Nanobody design against a MarR family transcriptional regulator

The target is a MarR family transcriptional regulator: MKNRRQGGFLIAKIHQLAGRIFSRKLKKYEIADINPAQGRILFVLWENDGISIQELAVKTSLGKSTLTSMLDRLEETGHLTRVPSSDDRRKILIKLTEKDRALRNQYARVSEDMTELFYSGFSAAEIDMFEGFLQRILGNLQGFETKEQACRLDSDK

The starting nanobody, numbered sequentially along its chain, is: QVQLAESGGGLVQPGGSLRLSCSASGGFGLLSRMGWYRQAPGKQRELVASIVVFLYPLTNYADSVKGRFTISRDNVEKRVYLEMNNLKPEDTAVYYCNARYLGEDYWGQGTQVTVSS

Modelled complex:
Amino acid sequence: MKNRRQGGFLIAKIHQLAGRIFSRKLKKYEIADINPAQGRILFVLWENDGISIQELAVKTSLGKSTLTSMLDRLEETGHLTRVPSSDDRRKILIKLTEKDRALRNQYARVSEDMTELFYSGFSAAEIDMFEGFLQRILGNLQGFETKEQACRLDSDK
Amino acid sequence: QVQLAESGGGLVQPGGSLRLSCSASGGFGLLSRMGWYRQAPGKQRELVASIVVFLYPLTNYADSVKGRFTISRDNVEKRVYLEMNNLKPEDTAVYYCNARYLGEDYWGQGTQVTVSS
Repeated sequence: MKNRRQGGFLIAKIHQLAGRIFSRKLKKYEIADINPAQGRILFVLWENDGISIQELAVKTSLGKSTLTSMLDRLEETGHLTRVPSSDDRRKILIKLTEKDRALRNQYARVSEDMTELFYSGFSAAEIDMFEGFLQRILGNLQGFETKEQACRLDSDK
Repeated sequence: QVQLAESGGGLVQPGGSLRLSCSASGGFGLLSRMGWYRQAPGKQRELVASIVVFLYPLTNYADSVKGRFTISRDNVEKRVYLEMNNLKPEDTAVYYCNARYLGEDYWGQGTQVTVSS
């Protein structure tokens, strides 16, 4: 039996371990009242404070009912508020709170620490090469998905 | 070790736009935080915008530039950009690219942005 390539296994293990370490570092700052799905919402809002619920649904790829229940929880725990748009009072905008600013700052600090941990002992050239290879793999997988979607649409005709 | 080079500064009228660019020599993936600071004459250097990326990108903006400025990171071109729209005279300053590498901060030479009629 040939030795199998370890790349897929290593990527999965690295993702799992990095995520666990990241969460542990965040928990040190008592940020643990947010589950991973809620975190996805906050990450989008950190880039796009003051967007509408419709825009947030598109950017997170969540259904409106699911998004609404998650927003209810986040508002209840003090991370955001929903306010009417000054341009269109029927349009509701999502605004982040000061409590959430502290979370955002701690996330940034942990993100910096994780990068330094992740690449400890690597040279700049090694990192450039590694990320180039990862981008090539990502391109192969994205290309397959695009072609598979096109084939499904054609078979429906 | 890390060398940062800014470009895109210049003279622009109020309400105008500029795009600043910053390139880093080597190790772009090692840059745990990148950002833009500015310093007006007689003032302290202040954060304008920053971006960190490990699992998900996170941007920060000074309150005075929110909604007008956008920071982005292009890993293919190995550059960080600052899109500046609706520029005001108070945005006049030297703009510095900043990056964090192995726990240390690195700075570019600066590029002048002047907003005047």

All structures and shifts in binding described here are computed, not measured.

1. The starting nanobody has no reliably modelled position on the target, and so no contacts to lose. What does Phe28Tyr/Gly29Pro/Phe54Leu/Leu102Pro, spanning its three binding loops (CDRs), do? Computed binding goes down, and the start remains the parent sequence, the best design so far. The variant cannot be placed either, so contacts offer no explanation.

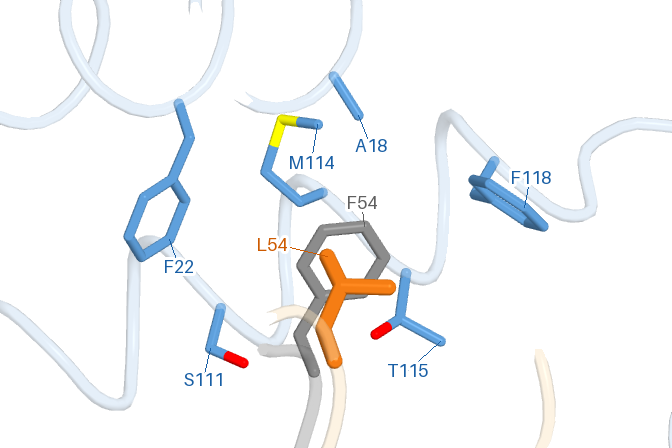
Phe54Leu (old side chain gray, new orange), with target residues including Phe22, Met114 and Phe118 in blue. Here and below, any dashes link polar atoms that lie close in one sampled model; a bond that most other predictions lack is treated as absent in the text.

2. With the parent sequence's contacts still undefined, how does Gly29Arg/Tyr56Phe fare? It comes out behind in the prediction and is dropped. Adding a charge to CDR1 and removing a hydroxyl from CDR2 yields no dependable complex to interpret.

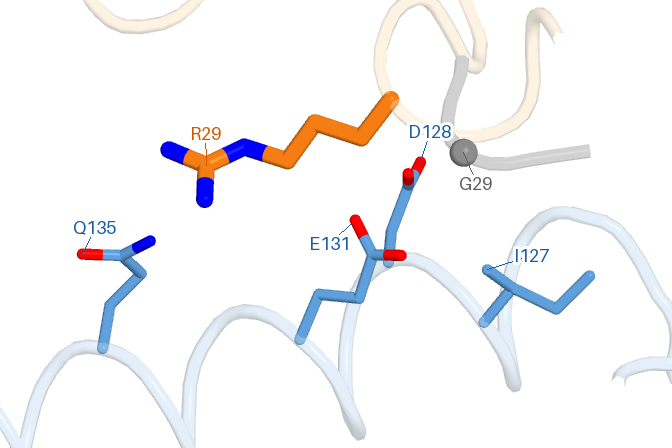
Gly29Arg, with target Ile127, Asp128, Glu131 and Gln135.

3. What about Gly29Ser/Leu102Arg, again at positions with no known partners? This pair comes out ahead in the prediction and becomes the parent sequence. The nanobody now has a defined position: Ser29 in CDR1 rests against target Ala124 and Ile127 and hydrogen-bonds to Asp128, while Arg102 in CDR3 makes a backbone hydrogen bond with target Glu116. A small hydroxyl plausibly suits the aspartate, and arginine the acidic surroundings, but neither change can be credited alone.

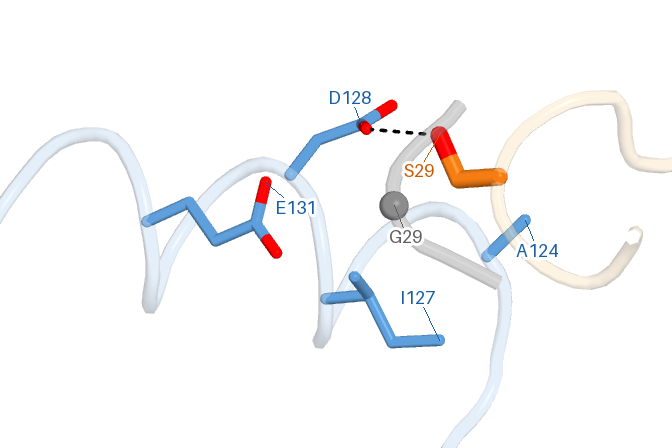
Gly29Ser, with target Ala124, Ile127, Asp128 and Glu131.

4. Besides those Ser29 contacts, the binder's Tyr56 lies against target Phe43, Pro57 grazes target Glu47, and Tyr101 leans on target Glu116. What follows from Ser29Phe/Tyr56Arg/Pro57Ala/Tyr101Lys? The set is predicted to be damaging and is discarded. Arg56 and Ala57 keep the old contacts, but Phe29 only brushes target Glu131, and Lys101 scarcely reaches target Glu116. Losing the serine's hydrogen bond, and another between binder Val53 and target Thr115, may outweigh new CDR2 packing against target Ala18 and Phe22.

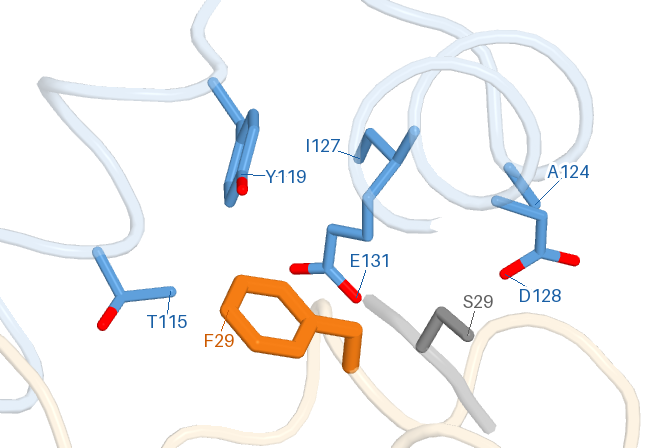
Ser29Phe, with target residues including Ala124, Ile127, Asp128 and Glu131.

5. In CDR2, Phe54 sits among target Phe22, Ser111, Met114, Thr115 and Phe118, and Leu58 among target Trp46, Arg104, Tyr107 and Ala108. How does Ser29Val/Phe54Arg/Leu58Phe do, given that it also replaces the partner of target Asp128? Computed binding goes down sharply, so the parent sequence stays. The nanobody can no longer be placed with confidence. A charge in a largely hydrophobic pocket is one likely cause, though the lost hydroxyl and the larger ring at 58 could contribute.

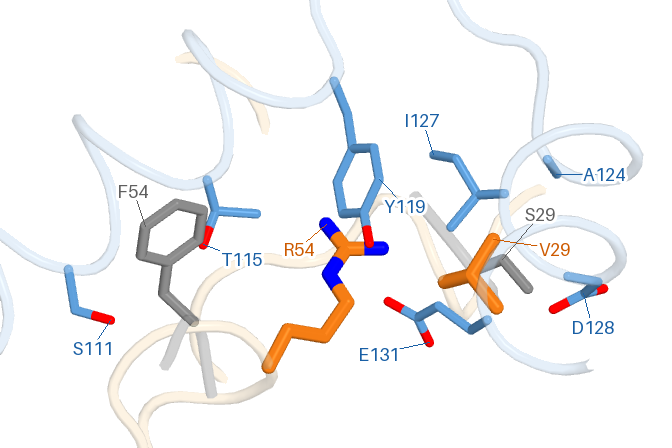
Phe54Arg and Ser29Val, with target residues including Ser111, Thr115 and Asp128.

6. Tyr56Leu/Leu58Tyr/Arg102Leu replaces the residues that meet target Phe43, the Trp46 patch and Glu116, respectively. Which way does the prediction move? The variant comes out behind and is set aside. It has no trustworthy binding geometry. Tyrosine may fit poorly where leucine sat, or Arg102 may be missed; this round cannot separate the changes.

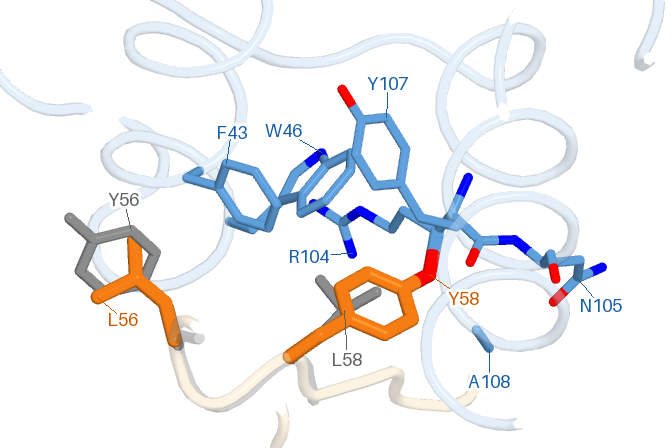
Leu58Tyr and Tyr56Leu, with target residues including Phe43, Trp46, Arg104 and Tyr107.

7. Binder Arg100 forms a salt bridge with target Glu112. What happens with Phe54Thr/Tyr56Val/Arg100Lys/Tyr101Arg, which also alters the residues facing the target's Phe22 pocket, Phe43 and Glu116? It is predicted to be very damaging and is not kept. No reliable complex emerges. Threonine is probably too small and polar to stand in for Phe54, and lysine may not reproduce arginine's pairing geometry.

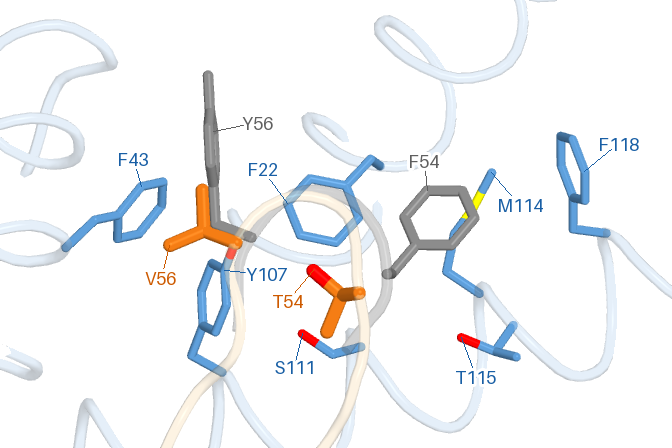
Phe54Thr and Tyr56Val, with target residues including Phe22, Phe43, Met114 and Phe118.

8. How does Ser29Thr/Leu58Ala/Tyr101Arg fare, at the contacts with target Asp128, the Trp46 patch and Glu116? It falls far behind in the prediction, leaving the parent sequence in place. The nanobody's position again becomes uncertain. Alanine would leave much of leucine's space empty, a plausible cost, although threonine's extra methyl at 29 might also interfere.

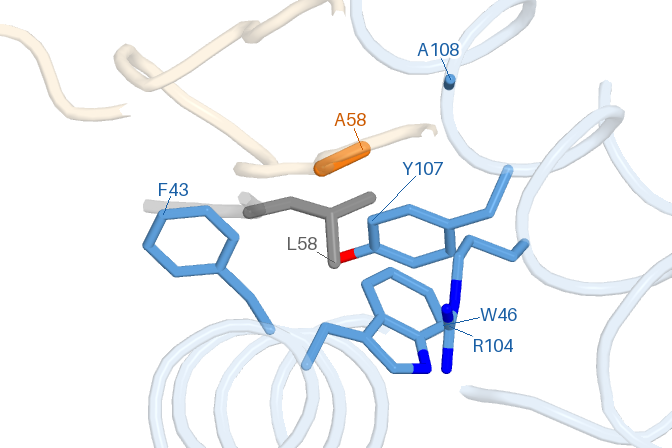
Leu58Ala, with target Phe43, Trp46, Arg104, Tyr107 and Ala108.

9. Binder Leu30 touches target Ala124, Val53 has a backbone hydrogen bond with target Thr115, and Tyr101 still leans on target Glu116. What does Leu30Ile/Val53Asn/Tyr101Arg do? Computed binding goes up, and all three changes enter the parent sequence. Ile30 keeps its partner, while Asn53 and Arg101 only skim target Ser111 and Glu116, respectively. Binder Phe54 trades packing against target Thr115 for a backbone hydrogen bond with Ser111, and binder Ser32 and Val52 lose contact with target Glu112. CDR2 may be seated better, but these mixed shifts do not clearly explain the gain.

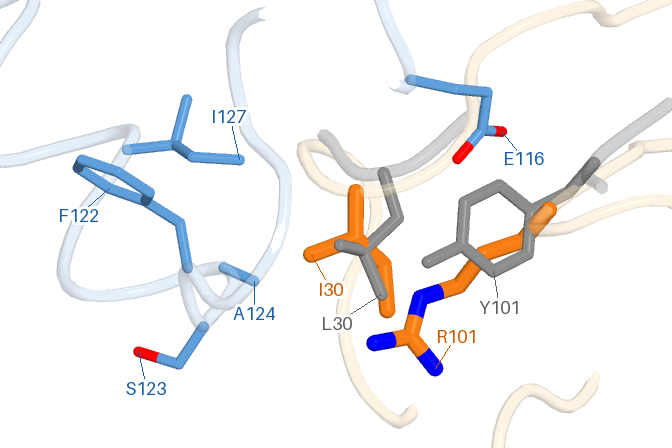
Leu30Ile and Tyr101Arg, with target residues including Glu116, Ser123 and Ala124.

10. Binder Phe28 has no consistent partner, whereas Ser29 meets target Ala124, Ile127 and Asp128. What is the effect of Phe28Met/Ser29Lys? The pair comes out far behind in the prediction and is dropped. Met28 finds no partner either. Lys29 still touches target Ile127 and forms a salt bridge with Glu131, but gives up Ala124 and Asp128. The long side chain seems to overshoot the serine's site, and the new charge pair apparently does not compensate.

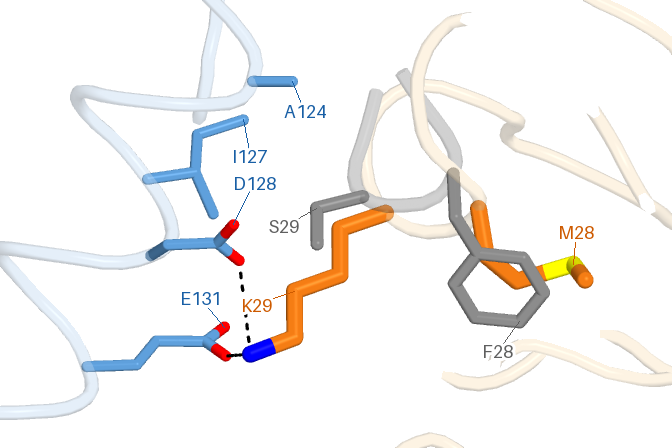
Ser29Lys and Phe28Met, with target Ala124, Ile127, Asp128 and Glu131.

11. Ser32 in CDR1 lies against target Thr115 and Glu116, hydrogen-bonding to the latter, while binder Phe54 and Leu58 occupy their hydrophobic sites. How does Ser32Asp/Phe54Met/Leu58Thr compare? Computed binding drops steeply, and the parent sequence stands. No convincing placement remains. Aspartate could be repelled by target Glu116, methionine lacks a flat ring, and threonine offers less nonpolar surface than leucine, so any of them might be responsible.

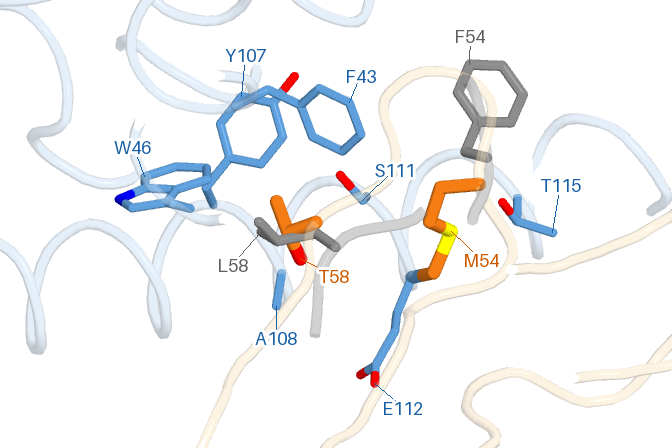
Phe54Met and Leu58Thr, with target residues including Trp46, Tyr107, Ala108 and Ser111.

12. What of Ser32Arg/Pro57Met, replacing the serine bonded to target Glu116 and a proline that grazes target Phe43 and Glu47? It is predicted to be severely damaging and goes no further. The complex is too uncertain to read. Although arginine complements the nearby glutamates in charge, it may be too large here, and removing proline could also reshape CDR2.

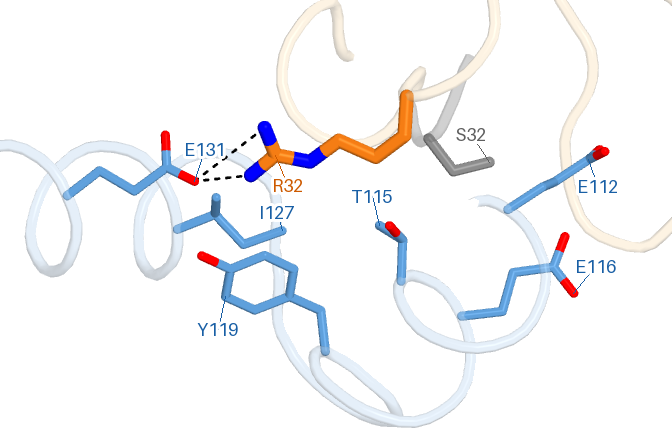
Ser32Arg, with target residues including Glu112, Thr115 and Glu116.

13. Binder Thr59 makes a backbone hydrogen bond with target Arg104, and Ser29 is bonded to target Asp128. Where does Ser29Met/Thr59Gln land? It lands far behind the parent sequence in the prediction and is discarded. Gln59 preserves the backbone bond, while Met29 lies along target Ile127 and Glu131, losing Ala124 and Asp128. As in round 10, the missing serine is the likelier cause, despite added packing elsewhere.

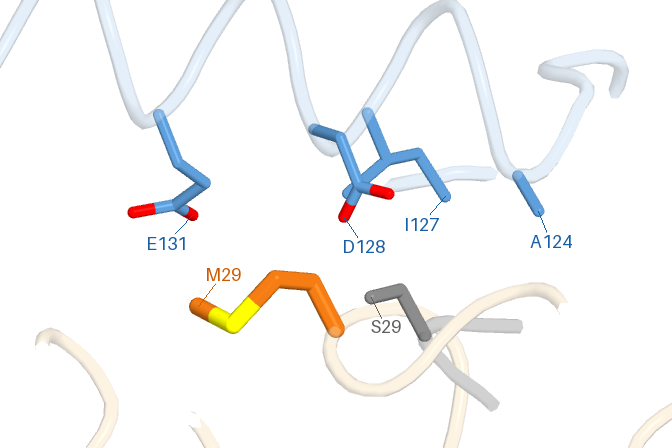
Ser29Met, with target Ala124, Ile127, Asp128 and Glu131.

14. Met34 in CDR1 makes no lasting target contact, binder Tyr56 rests on target Phe43, and Pro57 skims target Phe43 and Glu47. What does Met34Val/Tyr56Ile/Pro57Glu bring? It is predicted to be tolerated, with binding about level, and the parent sequence is retained. Ile56 reaches both target Phe43 and Tyr107, while Glu57 only grazes target Glu47. Binder Ser32 and Val52 regain target Glu112, and binder Leu55 meets target Phe22. Position 56 apparently needs no aromatic ring, but more contacts do not guarantee a better prediction.

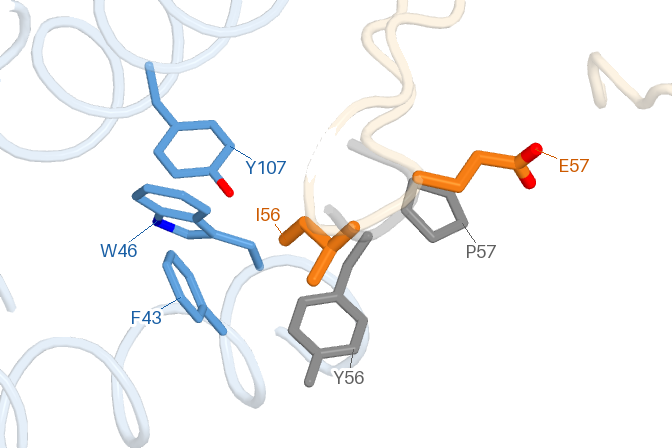
Tyr56Ile and Pro57Glu, with target Phe43, Trp46 and Tyr107.

15. Leu31 in CDR1 has no regular partner on the target. What happens when its replacement joins the previous three changes, as Leu31Phe/Met34Val/Tyr56Ile/Pro57Glu? The combination is predicted to be advantageous and becomes the parent sequence. The contacts gained in round 14 recur, Phe31 lightly touches target Thr115, and binder Ser29 loses its packing against target Ala124. Only Leu31Phe distinguishes the two rounds, so it accounts for the gain in this background. So faint a contact explains little; the ring may instead help shape CDR1.

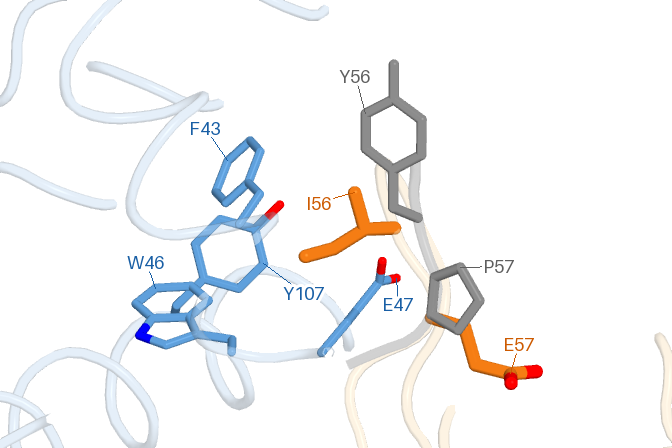
Tyr56Ile and Pro57Glu, with target Phe43, Trp46, Glu47 and Tyr107.

16. Binder Ser32 now meets target Glu112, Thr115 and Glu116, Leu55 touches target Phe22, Glu57 grazes target Glu47, and Leu58 covers the target's Trp46 patch. How does Ser32Gly/Leu55His/Glu57Asp/Leu58His fare? Computed binding goes down by a wide margin, and the changes are dropped. His55 and Asp57 keep their partners, but Gly32 loses the hydrogen bond and most of the packing. Neither His58 nor binder Ile56 holds on to target Tyr107, and binder Lys66 nears the like-charged target Arg104. The missing hydroxyl and the polar rings on hydrophobic surfaces probably share the cost.

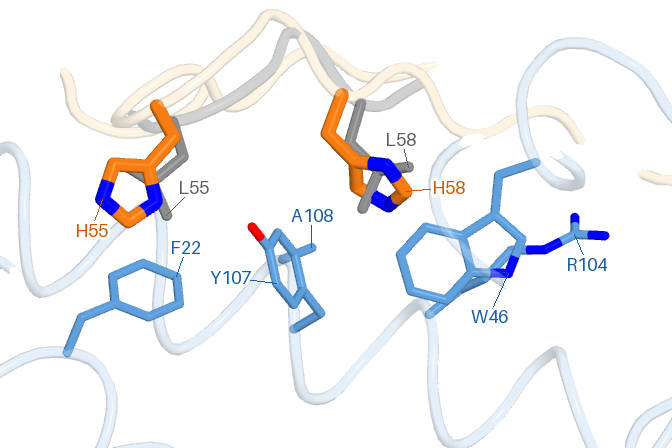
Leu58His and Leu55His, with target Phe22, Trp46, Arg104, Tyr107 and Ala108.

The best design overall comes from round 15 and carries Gly29Ser/Leu30Ile/Leu31Phe/Met34Val/Val53Asn/Tyr56Ile/Pro57Glu/Tyr101Arg/Leu102Arg. It is far ahead of the start in the prediction, with moderate confidence in its modelled interface.

Its sequence is: QVQLAESGGGLVQPGGSLRLSCSASGGFSIFSRVGWYRQAPGKQRELVASIVNFLIELTNYADSVKGRFTISRDNVEKRVYLEMNNLKPEDTAVYYCNARRRGEDYWGQGTQVTVSS

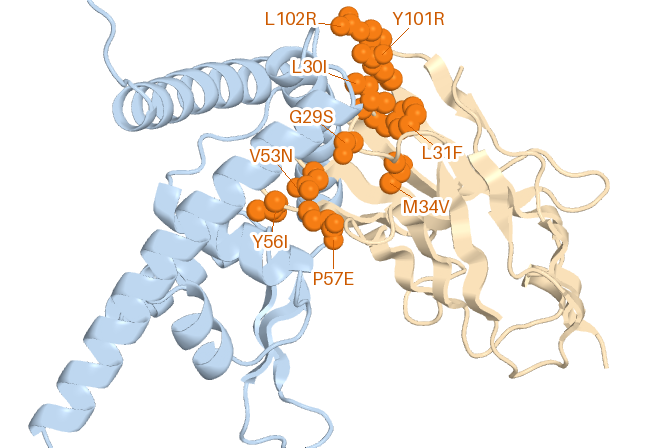
The final complex, with the target pale blue, the binder pale orange and the side chains that differ from the start as orange spheres.

Against this target, the predictions favor a hydrophobic CDR2 flanked by small hydrogen-bonding residues and complementary charges. Binder Phe54 supplies an aromatic ring to target Phe22, Met114 and Phe118, and Leu58 a medium-sized aliphatic side chain to target Trp46, Arg104, Tyr107 and Ala108. Binder Val52, Leu55 and Ile56 extend this packing. In CDR1, serines at 29 and 32 are favored for hydrogen bonds to target Asp128 and Glu116, with phenylalanine at 31. Salt bridges join binder Arg33 and Arg100 to target Glu112, binder Lys78 to target Asp128, and binder Asp63 to target Arg101. Binder Phe54, Thr59 and Arg102 add backbone hydrogen bonds.

The predictions disfavor replacing either serine with something bulkier, even for an attractive charge, and making positions 54 and 58 polar or different in size and shape. Because those changes always come with others, these are inferred preferences, but every variant that replaces Ser29, Ser32, Phe54 or Leu58 comes out behind in predicted binding.